The binder, an antibody Fv, covers a mostly helical face of a pyrin domain-containing protein from a therian mammal, along with a neighbouring loop. Every structure and outcome described here is computed, and none is measured.

Target: MGITPRNILMNILEDLIEEELKKFKFQLEDPPLKDFGPLPRSQLHSAQPVDLAELLIRHYGVNYAVEVTKAVLEIINQRDLVEKLEQAIEKGKNRSN

Starting design: VH: EVQLVESGGGLVQPGGSLRLSCAASGFTFRSSFMHWVRQAPGKGLEWVARIFIRSGDTRYADSVKGRFTISADTSKNTAYLQMNSLRAEDTAVYYCSRPRPRGSGQEDVWGQGTLVTVSS VL: DIQMTQSPSSLSASVGDRVTITCRASQDIGDDLAWYQQKPGKAPKLLIYSADTLQSGVPSRFSGSRSGTDFTLTISSLQPEDFATYYCQQEDLYSTTFGQGTKVEIK

This is the structural model for those sequences.
């Protein structure tokens, strides 16, 4: 698989266990960053990690999707995944060149 | 009212320095990306740099890496572009912009532009 | 690096004409493409985001589409106020890239 924003987000979200993924989805209904619109529950409830990555990017755009993801991961105490996401982005930069 | 106002443009000699300012109001500055985009006379748009204010994360176009620095001061709701080692090809109108935060009902916002002329 | 090749560089058309502007990405960028309109002396204005989604307040005569790495902006019936330069714009995690622009002139 190539190193795309979608794949980077998907891989991070796949590391959430079911309970953590439920918390993540719940936070997207009222995101922690001001001026960002929520994702409605109807779009989220059956979404798998690949679906969430697509929803985030289409809803927020690539760069805001990353920042919303980091903020939500921090709120649900997944700081290791925030670091992993940041590292994956930097590795993708080197490989895409 | 959402607003961005650039200032600090002017005439400068090659090799000189200049600092542009982008004063922001009407939105949550800390939760935003801020960009600088330039347009040389009669030419198209060229992205220069971006910052995510909250984290301080920055990215630069290859044409300005090592010479330009984007920064922000949240106490003043202001983003900056420090331009060093200026060249004639840096002559342009410089816009700051805040890309649209989706789902918020807000639009992307651009300033009016400030002209930088690099000429001996 | 992702390059955006926009065509044509300019065109002339009459009021009521259908106008098509294309932008080709050098690699797969998904739907991560926007279209901007810029009138002389003004900052750019967002028309289309996510390849095909119309920004609020933009007339429905504007539309966007994607086929692979080819993106199209269409003005279904050109109006006098559509005289402007149009840019495609791609944003990824590392940089932002604009197309070269298309100047649309009204005959």
């Amino acid at each position: 698989m190539g190193i795309t924003p979608r794949n980077i987000l998907m891989n991070i979200l796949e590391d959430l266990i079911e309970e953590e993924l439920k918390k993540f989805k719940f936070q997207l209904e009222d995101p922690p960053l001001k001026d960002f619109g929520p994702l409605p529950r109807s779009q989220l409830h059956s979404a798998q990690p690949v679906d969430l990555a697509e929803l985030l990017i289409r809803h927020y755009g690539v760069n805001y999707a990353v920042e919303v993801t980091k903020a939500v991961l921090e709120i649900i105490n997944q700081r290791d995944l925030v670091e992993k996401l940041e590292q994956a982005i930097e590795k993708g930069k080197n490989r895409s060149n | 009212e959402v607003q961005l106002v650039e200032s600090g443009g002017g005439l400068v000699q090659p090799g000189g320095s200049l600092r542009l300012s982008c004063a922001a109001s009407g939105f949550t500055f800390r939760s935003s990306f801020m960009h600088w985009v330039r347009q040389a006379p009669g030419k198209g748009l060229e992205w220069v740099a971006r910052i995510f204010i909250r984290s301080g994360d920055t990215r630069y176009a290859d044409s300005v890496k090592g010479r330009f620095t984007i920064s922000a001061d949240t106490s003043k709701n202001t983003a900056y572009l420090q331009m060093n080692s200026l060249r004639a090809e840096d002559t342009a109108v410089y816009y700051c912009s805040r890309p649209r935060p989706r789902g918020s009902g807000q639009e992307d916002v651009w300033g009016q532009g400030t002209l930088v002329t690099v000429s001996s | 690096d992702i390059q955006m090749t926009q065509s044509p560089s300019s065109l002339s058309a009459s009021v009521g004409d259908r106008v098509t502007i294309t932008c080709r990405a050098s690699q797969d960028i998904g739907d991560d493409l926007a279209w901007y309109q810029q009138k002389p002396g003004k900052a750019p204005k967002l028309l289309i985001y996510s390849a095909d989604t119309l920004q609020s307040g933009v007339p429905s005569r504007f539309s966007g589409s994607r086929s692979g790495t080819d993106f199209t902006l269409t003005i279904s019936s050109l109006q006098p106020e559509d005289f402007a330069t149009y840019y495609c714009q791609q944003e990824d995690l590392y940089s932002t890239t604009f197309g070269q622009g298309t100047k649309v002139e009204i005959k």

Numbering is sequential along each chain. Binder residues are marked heavy or light, and unmarked residues are the target's. Each design is compared with the parent, the best design so far.

Predicted affinity following heavy p.Arg100His and light p.Tyr94Ala turns out about unchanged. Heavy position 100 only grazes Tyr64 either way. Light Tyr94 lies against Ile89, Gly92 and Lys93 and makes two backbone hydrogen bonds there. Alanine gives these up, and the contacts don't explain why that costs so little.

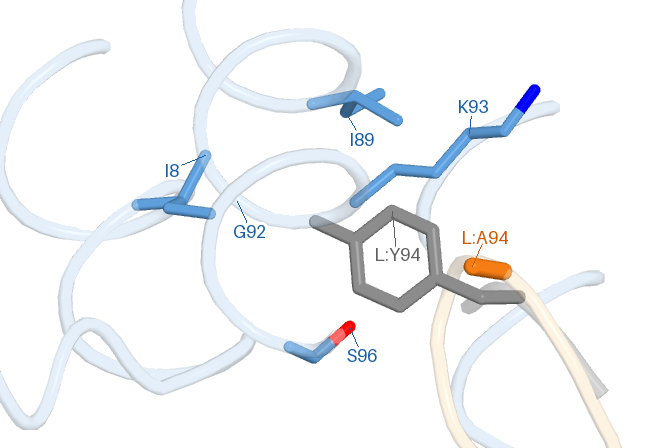
Light p.Tyr94Ala near Ile89, Gly92 and Lys93, with the old side chain gray, the new one orange and target residues blue. Here and below, any dashes link polar atoms that lie close in one sampled model; the text counts only contacts that most of the models share.

Modelling light p.Asp31Glu and p.Asp52Ser suggests essentially unchanged binding. The first removes a salt bridge to Arg58 and the second a glancing contact with it, so this peripheral charge pair seems dispensable.

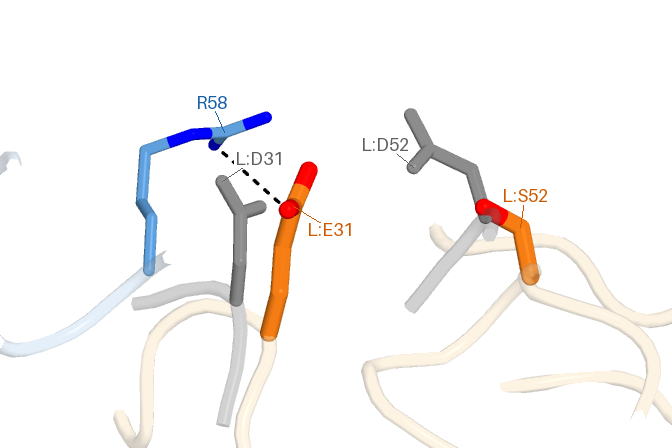
Light p.Asp31Glu and p.Asp52Ser beside Arg58.

Next, heavy p.Gln106Pro with light p.Tyr94Trp appears to enhance predicted binding. The proline keeps the packing against Asp35 and may stiffen CDR-H3. Tryptophan loses the hydrogen bond to Lys93 but keeps the one to Ile89, laying a broader ring on that helix. Heavy Ser55 also gains a hydrogen bond to Glu67. Either edit could be responsible, and this design becomes the parent.

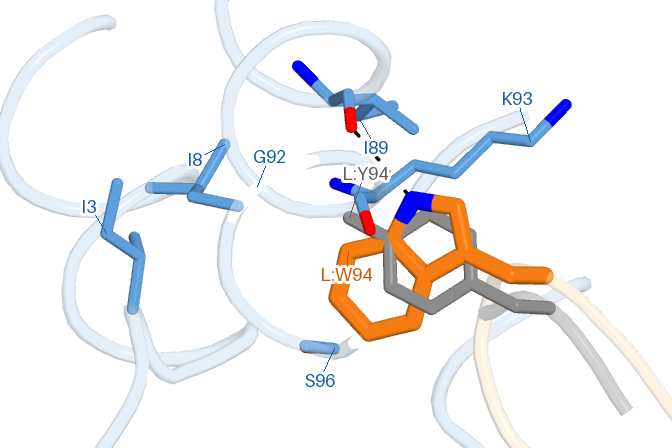
Light p.Tyr94Trp against Ile89, Gly92 and Lys93.

The design with heavy p.Phe33Leu and light p.Asp92Glu is expected to bind less tightly. Heavy Phe33 spans Asn63, Tyr64 and Glu67 on the central helix, whereas leucine holds only Tyr64. The light-chain edit loses a backbone hydrogen bond to Asn63, so both loosen contact with the same helix.

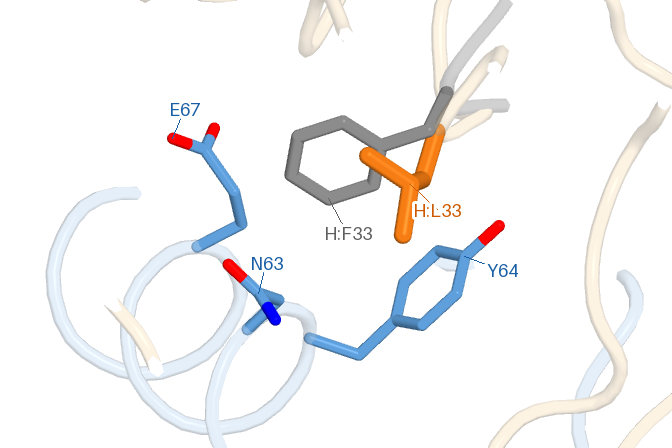
Heavy p.Phe33Leu beside Asn63, Tyr64 and Glu67.

Computed affinity with heavy p.Phe33Asn and light p.Leu93Phe comes out lower. The small, polar asparagine also retains only Tyr64, and heavy Arg50 loses its hydrogen bond to Asn63. Light Phe93 reaches Val66 but leaves Pro5 and Val62, part of the hydrophobic patch that leucine covers.

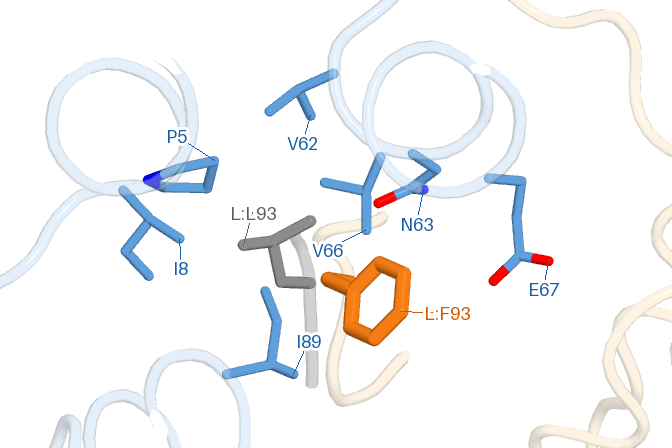
Light p.Leu93Phe among Pro5, Val62, Asn63, Val66 and Ile89.

For heavy p.Phe52Leu and p.Ser55Ala, the model suggests poorer binding. In CDR-H2, leucine still touches Glu67 but loses the ring's packing on Tyr64, and alanine has no hydroxyl to offer Glu67. Contacts gained around Arg58, Tyr60 and Val62 apparently fail to compensate.

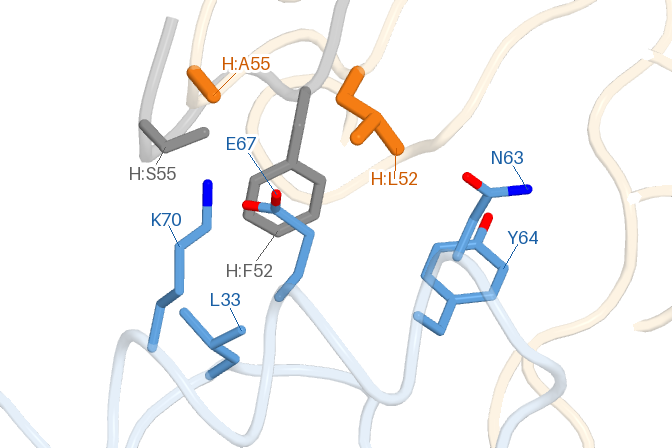
Heavy p.Phe52Leu and p.Ser55Ala near Tyr64 and Glu67.

Heavy p.Arg102Tyr with p.Gly105Leu leaves modelled binding much as it is. Where arginine only brushes the target, tyrosine settles on His59, Tyr60 and Gly61, with a main-chain hydrogen bond to His59. The leucine finds no lasting partner. Heavy Phe52 and Ser55 lose contacts with Tyr64 and Glu67 respectively, perhaps cancelling the gain.

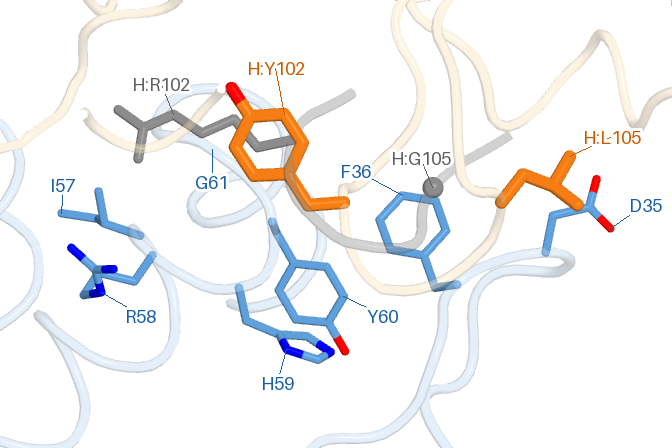
Heavy p.Arg102Tyr and p.Gly105Leu near Phe36, His59, Tyr60 and Gly61.

Combining heavy p.Arg98Lys with p.Arg102Tyr is predicted to match the parent, more or less. Lysine drops a marginal contact with Tyr64. The tyrosine covers the same three residues, and the same CDR-H2 contacts disappear, again suggesting a trade.

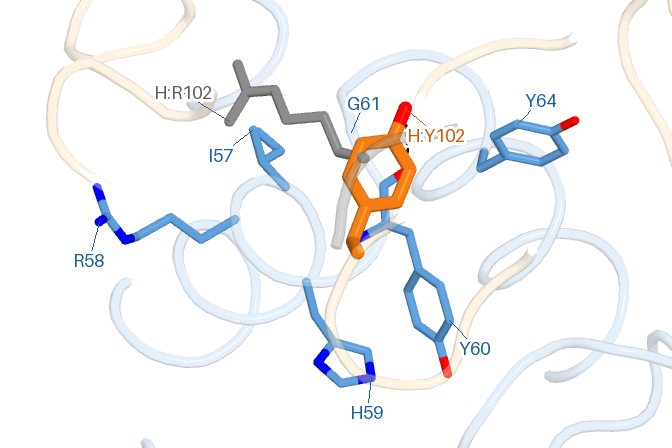
Heavy p.Arg102Tyr against His59, Tyr60 and Gly61.

Predicted affinity falls following heavy p.Phe33Leu and p.Phe52Tyr. Tyrosine preserves the packing on Tyr64 and Glu67, while leucine keeps Asn63 and Tyr64 but misses Glu67. That makes heavy position 33 the likelier cause, though the added hydroxyl could also carry a cost.

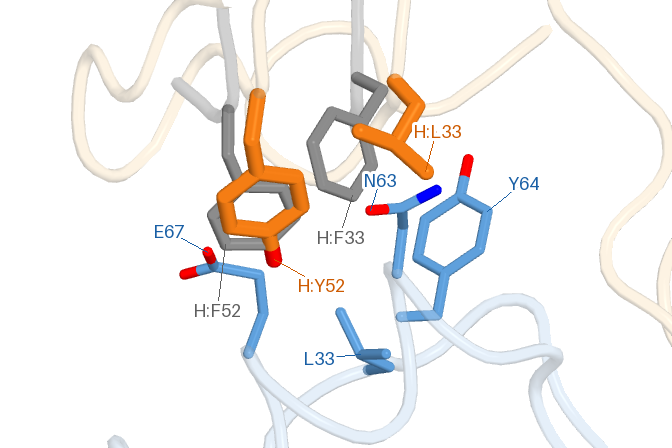
Heavy p.Phe33Leu and p.Phe52Tyr beside Asn63, Tyr64 and Glu67.

Modelling light p.Asp92Pro and p.Leu93Asn suggests much poorer binding. The backbone hydrogen bond from light position 92 to Asn63 goes, and polar asparagine hardly engages the patch formed by Pro5, Val62 and Ile89. Light Glu91 and Trp94 lose hydrogen bonds too, as though proline's constraint and the lost packing unsettle all of CDR-L3.

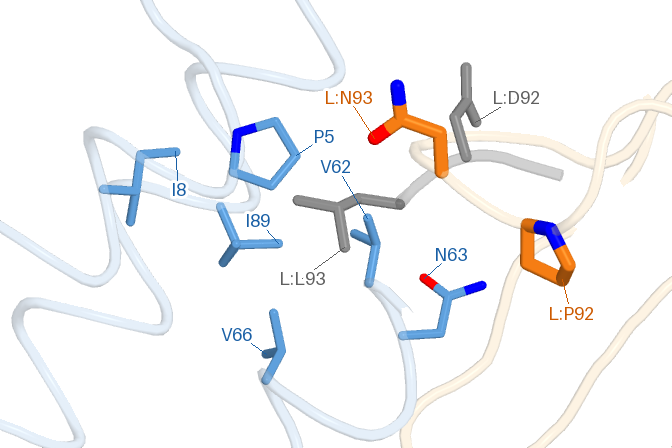
Light p.Leu93Asn and p.Asp92Pro near Pro5, Val62, Asn63 and Ile89.

Heavy p.Ser55Tyr with light p.Asp92His appears to impair predicted binding severely. Both put rings where the parent makes hydrogen bonds, to Glu67 and Asn63 respectively. Crowding is plausible, but the model cannot place this binder reliably, so its contacts are unknown.

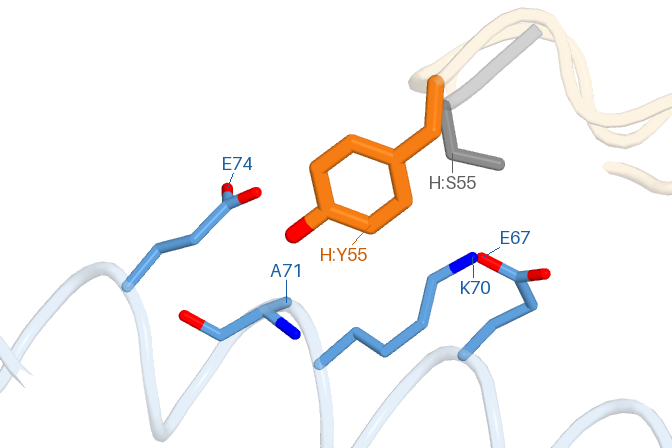
Heavy p.Ser55Tyr, laid onto the parent's pose, near Glu67, Lys70 and Ala71.

The design with heavy p.Asp57Gln and light p.Glu91Tyr is expected to bind far less tightly. Glutamine removes a negative charge near Glu67, which in principle should help, while bulky tyrosine replaces a hydrogen-bond partner of Asn63. I suspect the tyrosine, but no dependable complex emerges to check this against.

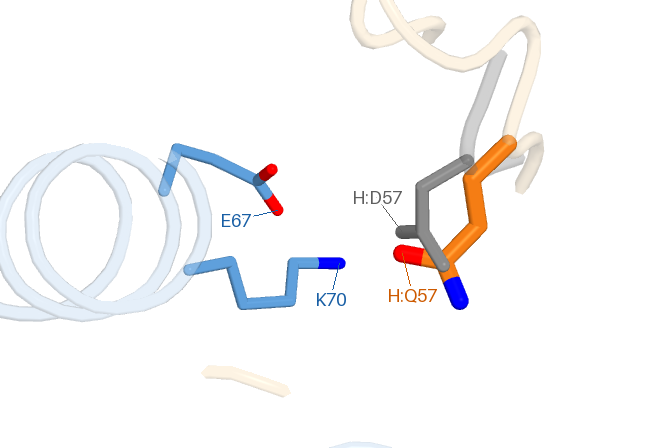
Heavy p.Asp57Gln near Glu67 and Lys70.

Computed affinity following heavy p.Ser31Asn and p.Gly103Glu turns out much higher. Asparagine keeps serine's packing on Leu33, and its longer amide reaches the backbone of Pro32 in the target loop. The glutamate has no stable contact, but neighbouring heavy Arg102 now hydrogen-bonds to the backbones of Ile57 and Arg58, so replacing a flexible glycine may reshape CDR-H3. Both edits go into the new parent.

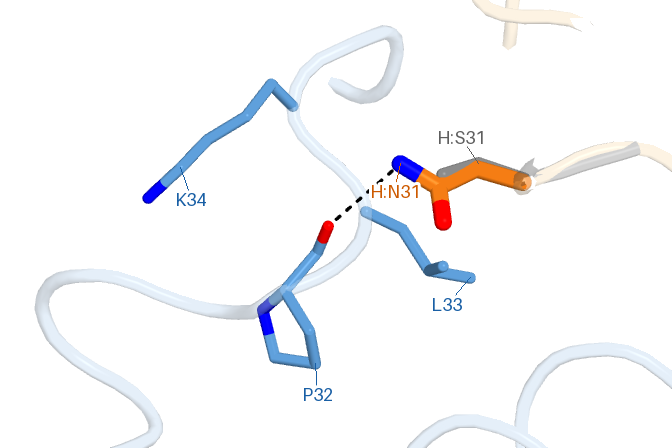
Heavy p.Ser31Asn beside Pro32, Leu33 and Lys34.

For heavy p.Thr28Arg and p.Ser55Val, the prediction suggests poorer binding. Arginine exchanges a backbone hydrogen bond to Asp35 for a salt bridge and packing on the loop, but valine cannot hydrogen-bond to Glu67. Even with another new salt bridge, from heavy Asp57 to Lys70, the added charge pairs seem not to cover the losses.

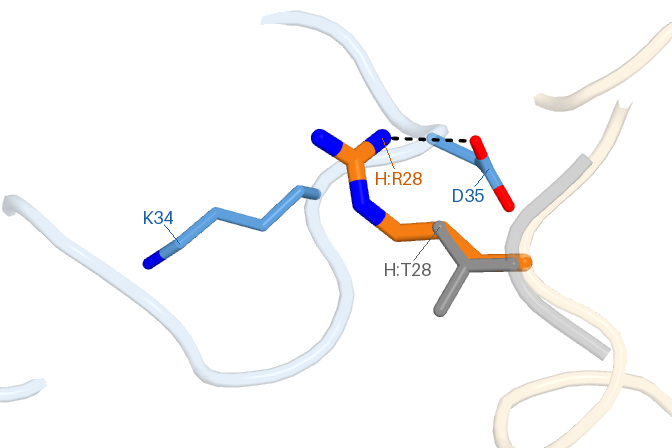
Heavy p.Thr28Arg beside Lys34 and Asp35.

Reverting two earlier edits, through heavy p.Pro106Gln and light p.Trp94Tyr, appears to weaken modelled binding greatly. Glutamine scarcely reaches Asp35, whereas proline rests on both Asp35 and Phe36, and heavy Asn31 loses its bond to Pro32. Tyrosine keeps tryptophan's packing and regains the bond to Lys93. Since alanine was tolerated there earlier, proline may matter more, though neither is tested alone.

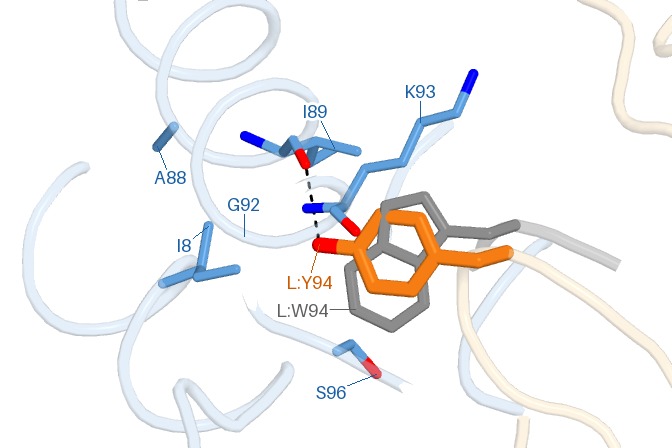
Light p.Trp94Tyr against Ile89, Gly92 and Lys93.

The design with heavy p.Phe33Leu and light p.Leu93Ile is predicted to bind less tightly. Isoleucine touches the same four residues as light Leu93, while heavy Leu33 once more misses Glu67. This strengthens the inference that the helix favors phenylalanine's broad, flat ring.

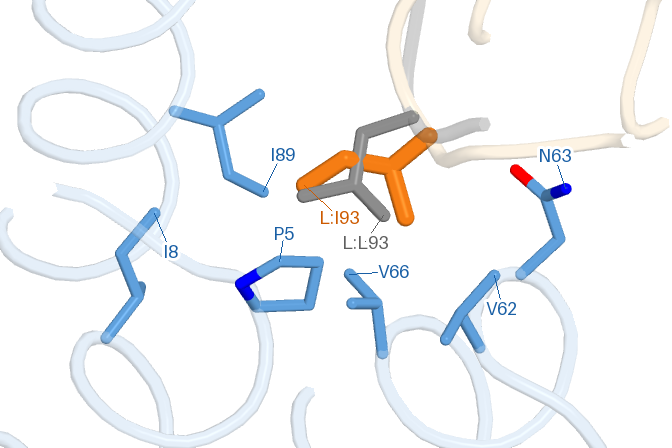
Light p.Leu93Ile among Pro5, Val62, Asn63 and Ile89.

Predicted affinity following heavy p.Asn31Asp and p.Asp57Thr turns out higher. The new aspartate stays on Leu33 and moves its hydrogen bond to the backbone of Lys34, while heavy Arg54 picks up Pro32. Threonine replaces a likely repulsion from Glu67 with hydrogen bonds to both Glu67 and Lys70. Both edits are kept.

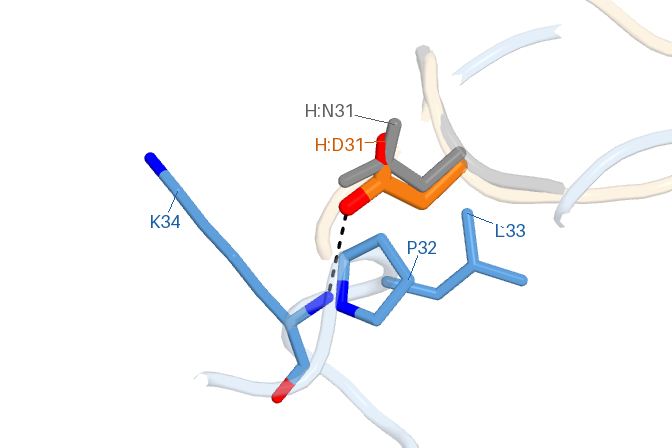
Heavy p.Asn31Asp beside Pro32, Leu33 and Lys34.

That design is the best overall, with a confidently modelled interface and much better predicted binding than the start. It carries heavy p.Ser31Asp, p.Asp57Thr, p.Gly103Glu and p.Gln106Pro, and light p.Tyr94Trp.

Final design: VH: EVQLVESGGGLVQPGGSLRLSCAASGFTFRDSFMHWVRQAPGKGLEWVARIFIRSGTTRYADSVKGRFTISADTSKNTAYLQMNSLRAEDTAVYYCSRPRPRESGPEDVWGQGTLVTVSS VL: DIQMTQSPSSLSASVGDRVTITCRASQDIGDDLAWYQQKPGKAPKLLIYSADTLQSGVPSRFSGSRSGTDFTLTISSLQPEDFATYYCQQEDLWSTTFGQGTKVEIK

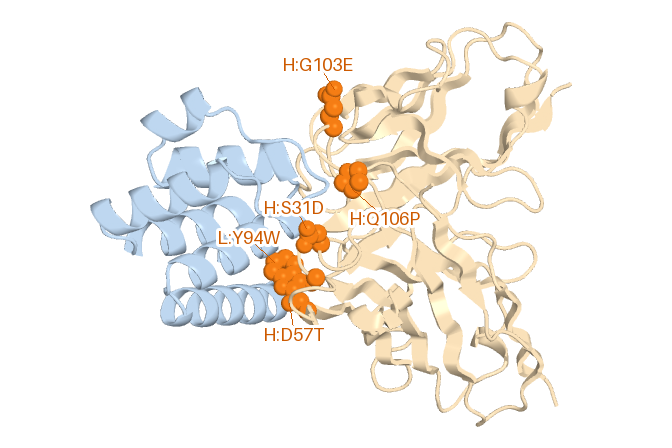
The final complex, with the target pale blue, the binder pale orange and side chains that differ from the start as orange spheres.

Since edits always come in pairs, individual preferences remain inferences. The predictions favor a close fit around Asn63, Tyr64 and Glu67: phenylalanines at heavy 33 and 52, small hydroxyl side chains at heavy 55 and 57, and hydrogen bonds to Asn63 from heavy Arg50, light Glu91 and the backbone of light Asp92. The hydrophobic patch beside them suits leucine at light 93, with tryptophan at light 94 along the adjoining helix. The loop from Pro32 to Phe36 suits a short hydrogen-bonding side chain at heavy 31 and proline at heavy 106. Heavy Arg102, with glutamate next to it, engages the backbone of Ile57 and Arg58.

The predictions disfavor shrinking heavy Phe33, removing the heavy Ser55 hydroxyl, putting rings at light 91 or 92, and making light 93 polar. Peripheral salt bridges appear to count for less than packing and hydrogen bonds on the central helix.